# Tuning a minibinder against a TraR/DksA family regulator

A lone phenylalanine, the only aromatic residue of the target site, sat on a helical face between two glutamates. It belonged to a TraR/DksA family transcriptional regulator from an unclassified member of the Parcubacteria group.

Target sequence: MITIEQKKELKSKLEQELIALEKELDSFTKEIQTTPGGHESYVENSEEISQEDQAQVSEEYGRRKALEAVLEKRLEEIQTAIAGINSKKYGLCSRCSTPIPIERLLINPAAATCIQCAK

Starting minibinder, 71 residues: QSTITKKEFQDLMRKYDPELLAEDGPSLSVIFFRVLREMAKRGYSAVAIQQAYSFLEFYEGYILEKILRSR

Here is the predicted structure of the unmutated complex.
């Protein structure tokens, strides 16, 4: 059972989590832009770069894109939960419709499944 | 490090258990993202980073049980 008071607390946690995660994304984006591997330079794209260095730069780029994609997916989940916080369905498992335990929601207010369906 | 197992991911997250259990500690999402950045620094592949997201809910189950038992 999720009380009105508990929904208010969970919404606050979601909003705080959104803000904190957006800051992490901004910090991560700025780190890429200011590191030697985060920008293509005219000189760095010349014949100065060996085949091994080019492969390492390509792999690093792929890892950074994966980080960004995962973070953006998590942001979308948080935003969806905020948008639905006042819904009668909030806090119900999307798979089986049973109530998600409050202790699970306090850790992860964007949780969409109960413990059993998550397993 | 072309992939990561669920156990390997759990071990990385567990280093941050005290922070997650603290009243004013960072949220689960912040800890998770920091673990992903740590994986990237250790040379895990893009595939392994994407796999870690699928393992997050298993860590959630683990930490929930730990919180309940700490009572």
């Amino acid at each position: 059972m999720i009380t009105i008071e508990q929904k208010k607390e969970l919404k606050s946690k979601l909003e705080q989590e959104l803000i904190a995660l957006e800051k992490e994304l901004d910090s991560f984006t700025k780190e890429i832009q200011t590191t030697p591997g985060g920008h293509e330079s005219y000189v760095e794209n010349s014949e100065e770069i060996s085949q091994e260095d080019q492969a390492q730069v390509s792999e690093e780029y792929g890892r950074r894109k994966a980080l960004e994609a995962v973070l953006e997916k998590r942001l979308e989940e948080i935003q969806t939960a905020i948008a639905g916080i006042n819904s009668k369905k909030y806090g119900l498992c999307s798979r089986c419709s049973t109530p998600i335990p409050i202790e699970r929601l306090l850790i992860n207010p964007a949780a969409a499944t109960c413990i059993q369906c998550a397993k | 490090q072309s992939t990561i197992t669920k156990k390997e991911f759990q071990d990385l997250m567990r280093k941050y258990d005290p922070e997650l259990l603290a009243e004013d500690g960072p949220s689960l999402s912040v800890i998770f993202f920091r673990v992903l950045r740590e994986m990237a620094k250790r040379g895990y592949s893009a595939v392994a980073i994407q796999q870690a997201y699928s393992f997050l809910e298993f860590y959630e189950g683990y930490i929930l049980e730990k919180i309940l038992r700490s009572r």

Binder helix 2 lay against the target helices bearing Glu17, Glu24, Phe28, Leu67 and Val70, while helix 3 ran from target Gly62 to the patch around Arg104 and Ile107. All structures and outcomes here were computed, and none was checked by experiment. Every mutation was made in the binder, and each mutant was compared with the current lead, initially the starting design.

## Mutant 1

Val30Met, Arg37Lys and Glu60Tyr left the modelled interface about level and were not kept. Binder Lys37 retained the salt bridge to target Glu24 but lost arginine's reach to Glu31 and Phe28. Tyr60 gave up its bridge to target Arg104, and Met30 packed as valine had. New bridges from binder Glu57 and Arg71 to target Arg104 and Glu103 may have compensated.

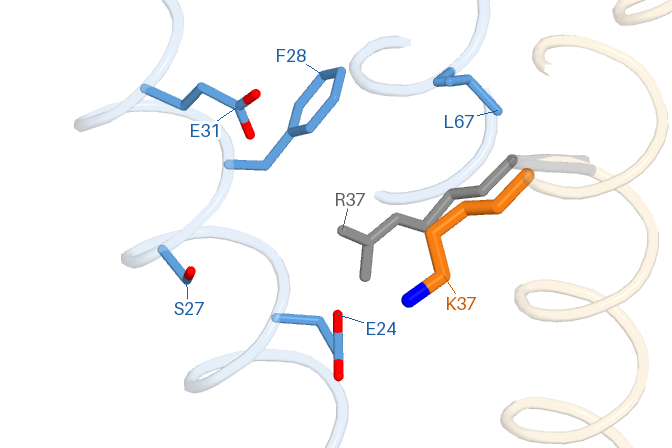
Arg37Lys near target Glu24, Phe28 and Glu31, with the old side chain gray, the new one orange and target residues blue. Throughout, dashed lines are the polar contacts of just the one model drawn; the text counts only contacts that most of the models share.

## Mutant 2

Leu64Ile and Leu68Tyr brought no clear predicted change, so the current lead stood. Near the end of helix 3, Ile64 still met target Glu103, Arg104 and Ile107, though no longer Ile115. Tyr68 rested on target Glu103 as leucine had, suggesting some freedom of hydrophobic shape here.

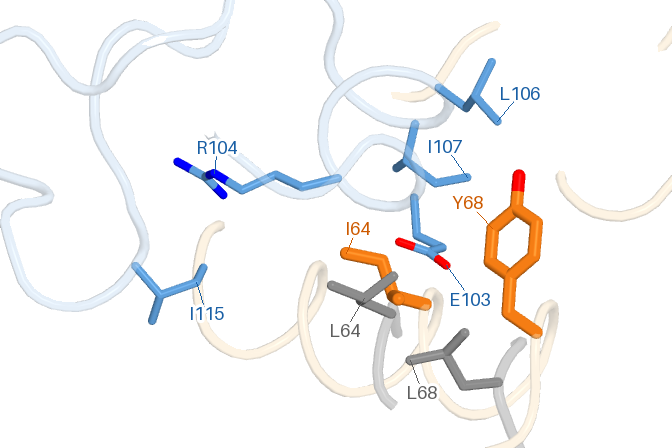
Leu64Ile and Leu68Tyr beside target Glu103, Arg104, Ile107 and Ile115.

## Mutant 3

Asp11Arg, Gln50Arg and Ile63Leu were computed to be favorable, and all three entered the current lead. In helix 3, Arg50 settled against target Ala66, which glutamine had only grazed, while Leu63 preserved the contact with target Ile107. Position 11, in helix 1, stayed off the interface. Arginine's long aliphatic stem may have helped, but its contribution was not isolated.

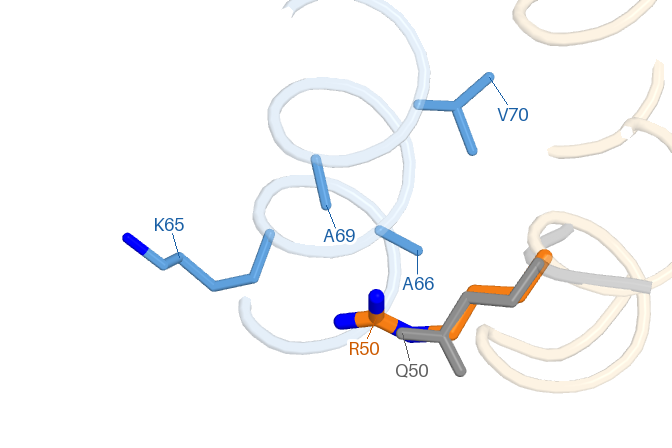
Gln50Arg with target Lys65, Ala66, Ala69 and Val70.

## Mutant 4

With Phe33Tyr, Arg50Leu and Glu60Asp, the modelled interface deteriorated, and the mutant was dropped. In helix 2, Tyr33 touched target Glu24 and Leu71 but lacked phenylalanine's contacts with Phe28 and Leu67. Binder Leu50 and Asp60 kept their predecessors' partners. Either the added hydroxyl or the shorter acid could have strained the fit.

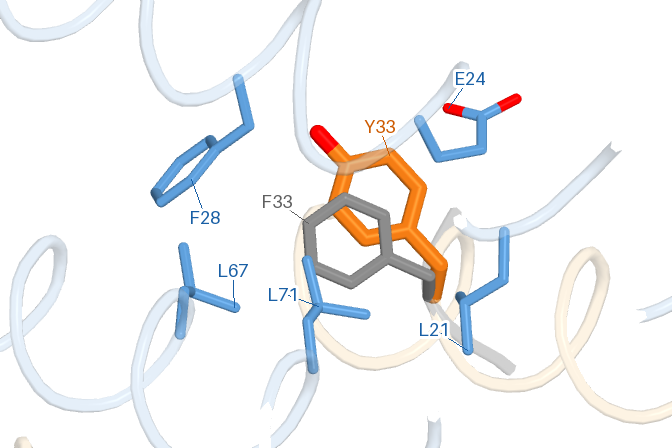
Phe33Tyr among target Glu24, Phe28, Leu67 and Leu71.

## Mutant 5

Ile49Glu and Arg50Gln produced a predicted loss and were discarded. In helix 3, Ile49 had nestled among target Arg63, Ala66 and Leu67, whereas glutamate lay against Val70 and Lys73. Binder Gln50 made no lasting contact. A carboxylate was probably a poor match for the largely nonpolar surface that isoleucine had covered.

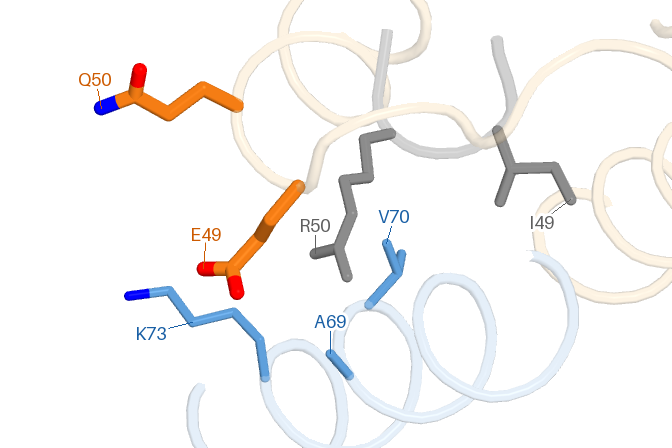
Ile49Glu and Arg50Gln near target Ala69, Val70 and Lys73, with the old binder overlaid on the new pose.

## Mutant 6

Tyr53Pro and Arg71Gln made the modelled interaction stronger and were carried forward. Binder Tyr53 had spanned target Val70, Lys73, Arg74 and Glu77, hydrogen bonding to the last, while proline touched only Val70. Terminal Gln71 brushed target Glu103. The contacts did not explain this gain, especially as proline usually disturbs a helix.

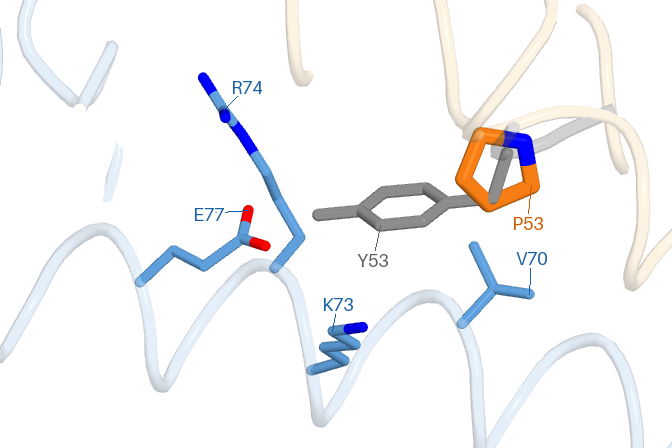
Tyr53Pro facing target Val70, Lys73, Arg74 and Glu77.

## Mutant 7

Leu12Phe, Phe32Leu and Arg50Glu were computed to be roughly neutral and were not adopted. Leu32 lost the ring's contact with target Val70, and binder position 12 remained outside the interface. Glu50 still leaned on target Ala66 despite the charge reversal, which suggested that this contact did not need a positive charge.

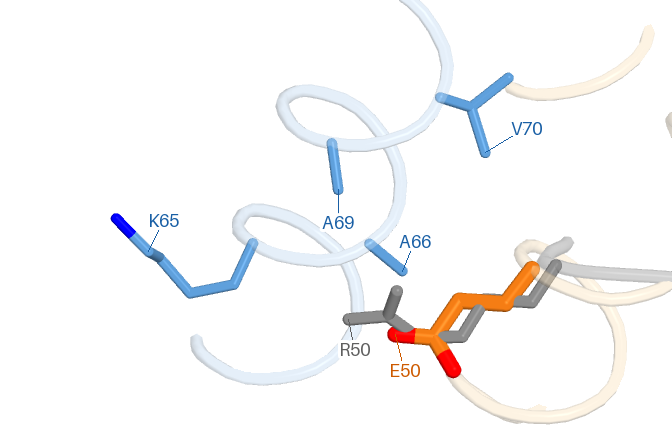
Arg50Glu alongside target Lys65, Ala66, Ala69 and Val70.

## Mutant 8

After Phe33Thr and Ile67Leu, the modelled interaction was much the same, and the current lead stayed. Small Thr33 reached target Glu24 and Leu71, just as phenylalanine did in this lead, so the ring appeared dispensable. Binder position 67 traded target Ile107 for Glu103.

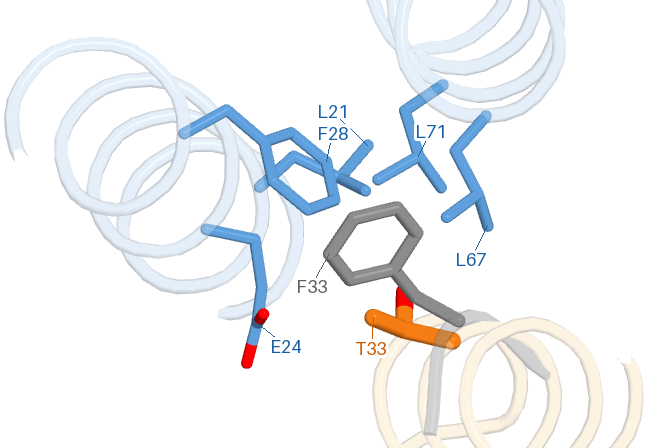
Phe33Thr with target Glu24, Phe28 and Leu71.

## Mutant 9

Arg34Lys and Ala40Pro were computed to be unfavorable and were left behind. Lys34 lost arginine's faint contact with target Glu24. Pro40 pressed against target Arg63, but binder Leu36 parted from target Leu67. Proline, lacking a backbone amide hydrogen, may have distorted helix 2.

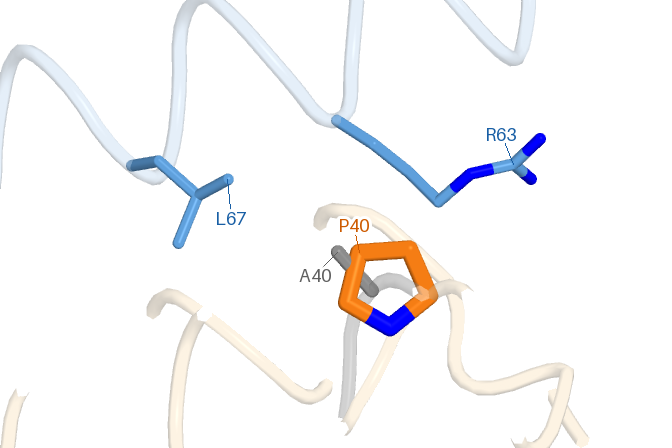
Ala40Pro next to target Arg63 and Leu67.

## Mutant 10

Ile49Phe, Leu63Ser and Leu68Gln gave a large predicted loss and were rejected. Phe49 held target Ala66 and Leu67 but not Arg63, and binder Phe32, Ala46 and Arg50 lost their packing. Ser63 scarcely reached target Ile107, and Gln68 left target Glu103. Extra bulk at one end of helix 3 and lost hydrophobic surface at the other could both have contributed.

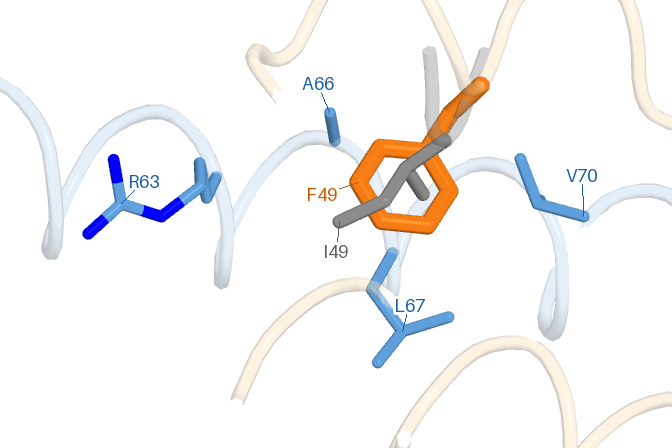
Ile49Phe among target Arg63, Ala66, Leu67 and Val70.

## Mutant 11

With Ser27Lys, Ile49Asp and Arg50Val, the modelled interaction became much weaker, and none was retained. Asp49 abandoned isoleucine's niche and merely skimmed target Val70, while Val50 lost target Ala66. Lys27, in a binder loop, brought its positive charge near target Lys13. Repulsion there may have added to the cost of another acid at position 49.

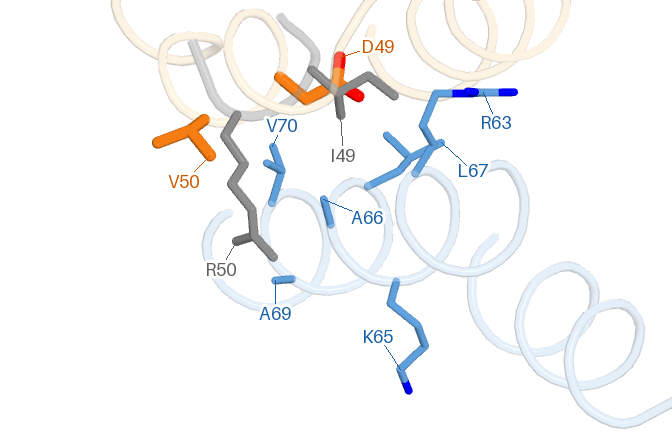
Ile49Asp and Arg50Val with target Arg63, Ala66, Leu67 and Val70.

## Mutant 12

Phe32Gln and Glu60Asp made the modelled interface deteriorate sharply, leaving the current lead in place. Gln32 only glanced off target Val70 and Arg74. Asp60 kept the salt bridge to target Arg104 and the hydrogen bond to Asn108 but stopped packing against the latter. Since binder Leu32 had shed its contact in a neutral mutant, polarity at 32 or the shortened acid seemed the likelier cause.

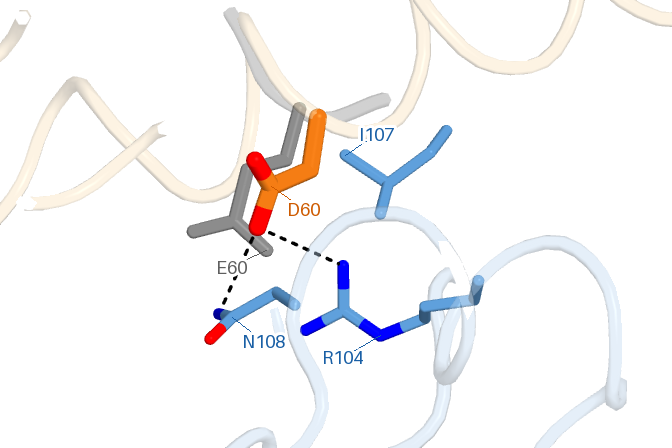
Glu60Asp beside target Arg104, Ile107 and Asn108.

## Mutant 13

Ser29Asn, Leu36Pro and Glu57Asp were computed to be strongly unfavorable and were dropped. The binder could not be placed reliably, so its new contacts were unknown. Previously, Ser29 had hydrogen bonded to target Glu17 and Arg74, Leu36 had covered target Leu67 and Val70, and Glu57 had met target Ala118. Proline in the middle of helix 2 was one plausible culprit.

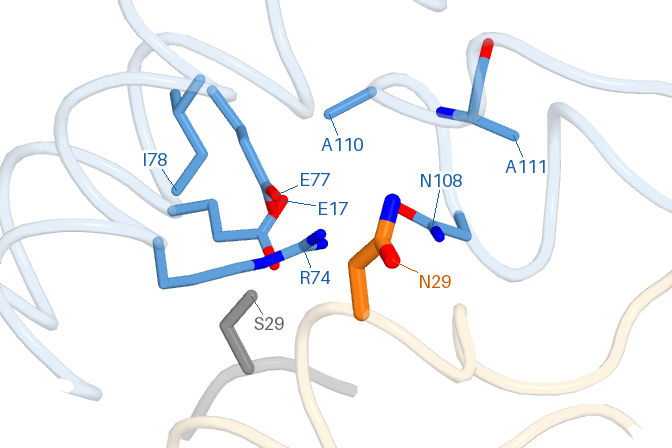
Ser29Asn, overlaid on the earlier design's pose, near target Glu17, Arg74 and Ile78.

## Mutant 14

Phe33Lys and Ala40Trp weakened the modelled interaction and were not kept. Lys33 exchanged target Leu71 for Leu21. Trp40 spread over target Arg63, Arg64 and Leu67 and gained a backbone hydrogen bond to Arg63, yet binder Ile49 lost that same residue. The new contacts may have come at the expense of better ones.

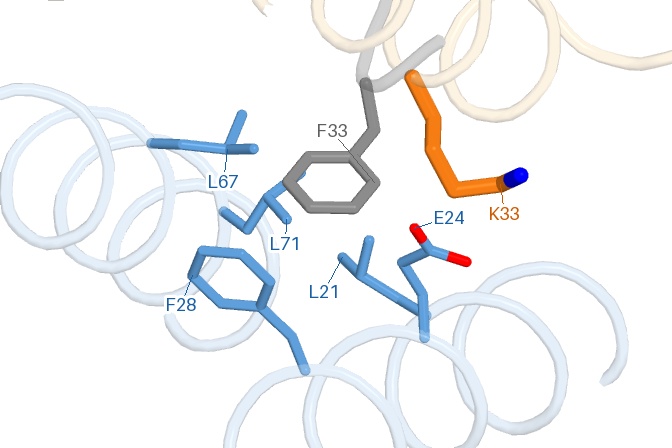
Lysine replacing phenylalanine in Phe33Lys, near target Leu21, Glu24 and Leu71.

## Mutant 15

Leu12Phe, Val30Met and Phe33Ser yielded a predicted gain and joined the current lead. Ser33 added a hydrogen bond to target Glu24 while still touching Leu71, which binder Leu36 now also reached. Met30 stayed on target Ala20, and binder Phe12 remained away from the site. A small hydroxyl donor suited to the glutamate was a likely explanation, although it was never tested alone.

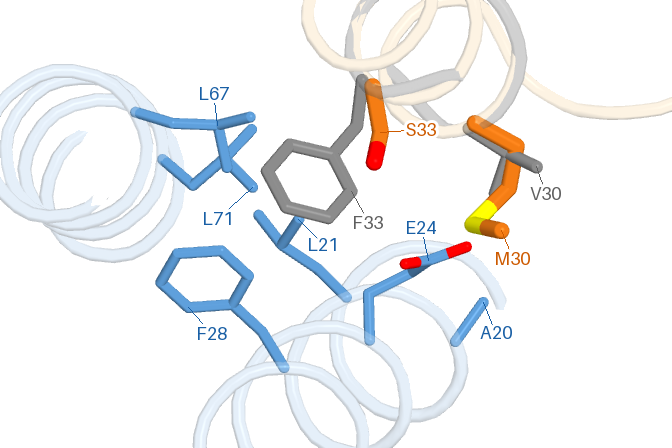
Phe33Ser and Val30Met facing target Ala20, Glu24 and Leu71.

## Mutant 16

Ser45Ala, Leu63Ile and Leu64Glu led to a steep predicted loss and were discarded. The binder shifted, with Glu64 leaving target Glu103 and Arg104 for Ile115, and Ile63 losing target Ile107. Position 45 still just grazed target Arg63. Because the starting design had accommodated Ile63, suspicion fell on the new acid, possibly repelled by target Glu103.

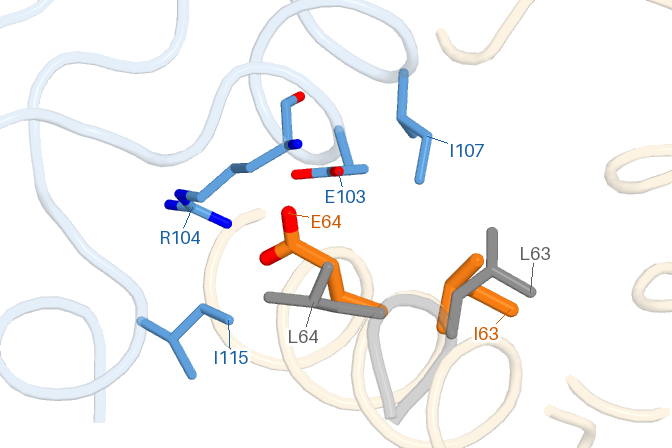
Leu64Glu and Leu63Ile with target Glu103, Arg104, Ile107 and Ile115.

## Mutant 17

Under Ser29Asp, Pro53Phe and Ile67Trp, the modelled interface deteriorated greatly, and the current lead held. Asp29 formed a salt bridge to target Arg74 but lost serine's hydrogen bonds and sat close to target Glu17, probably repelling it. Trp67 lost target Ile107. Phe53 recovered the broad packing once made by tyrosine without rescuing the mutant.

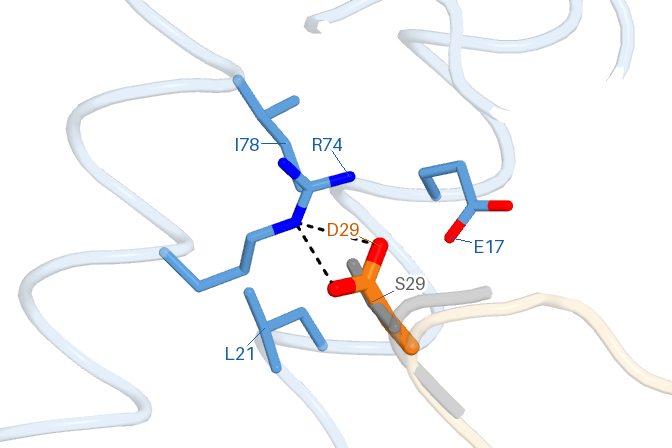
Ser29Asp near target Glu17, Leu21, Arg74 and Ile78.

## Mutant 18

Ser27Gly and Met30Ile made little predicted difference and were not adopted. Gly27 loosened the loop's contact with target Glu17, while Ile30 touched target Leu21 as well as Ala20. Both positions seemed tolerant, though small effects could have cancelled.

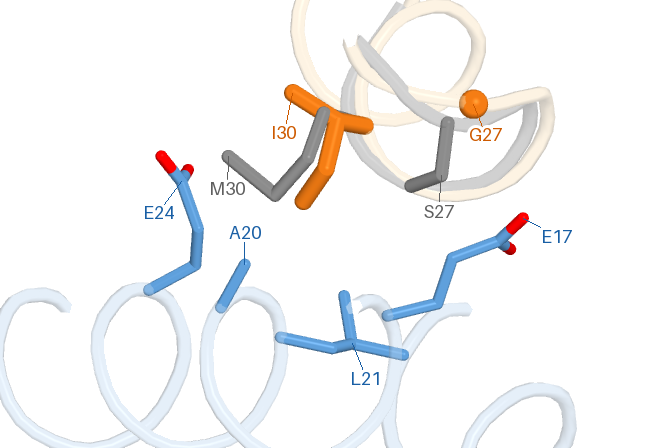
Met30Ile and Ser27Gly beside target Glu17, Ala20 and Leu21.

## The final design and what the target wanted

Mutant 15 was the best design, with a large predicted gain over the start. It carried Asp11Arg, Leu12Phe, Val30Met, Phe33Ser, Gln50Arg, Tyr53Pro, Ile63Leu and Arg71Gln, and its interface was modelled with confidence.

Final sequence: QSTITKKEFQRFMRKYDPELLAEDGPSLSMIFSRVLREMAKRGYSAVAIRQAPSFLEFYEGYLLEKILRSQ

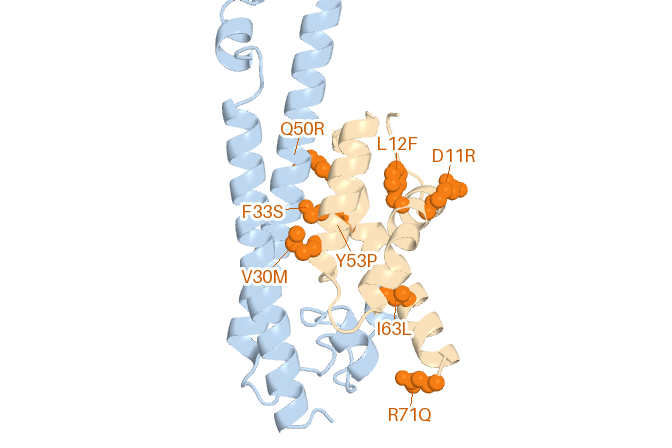
The final complex, with the target pale blue, the binder pale orange and side chains changed from the start as orange spheres.

Most mutations came in groups, so preferences at single positions remained inferences. On binder helix 2, the predictions favored small hydrogen bond donors facing the target's acids: Ser29 for Glu17 and Ser33 for Glu24. They also favored nonpolar side chains at 32 and 36, near target Val70. Binder Arg37 lay on target Phe28 and bridged its flanking glutamates, though lysine was tolerated.

On helix 3, the predictions favored isoleucine at 49 against target Arg63, Ala66 and Leu67, and compact proline over an aromatic ring at 53. Glutamate fared better than aspartate at 60, opposite target Arg104 and Asn108. Hydrophobic residues at 63, 64, 67 and 68 suited the patch around target Glu103 and Ile107.

The binder changes to avoid, judging by the predicted losses they accompanied, were acids at 29, 49 or 64, a bulky ring at 49, polar replacements at 32 or 63, and proline within helix 2.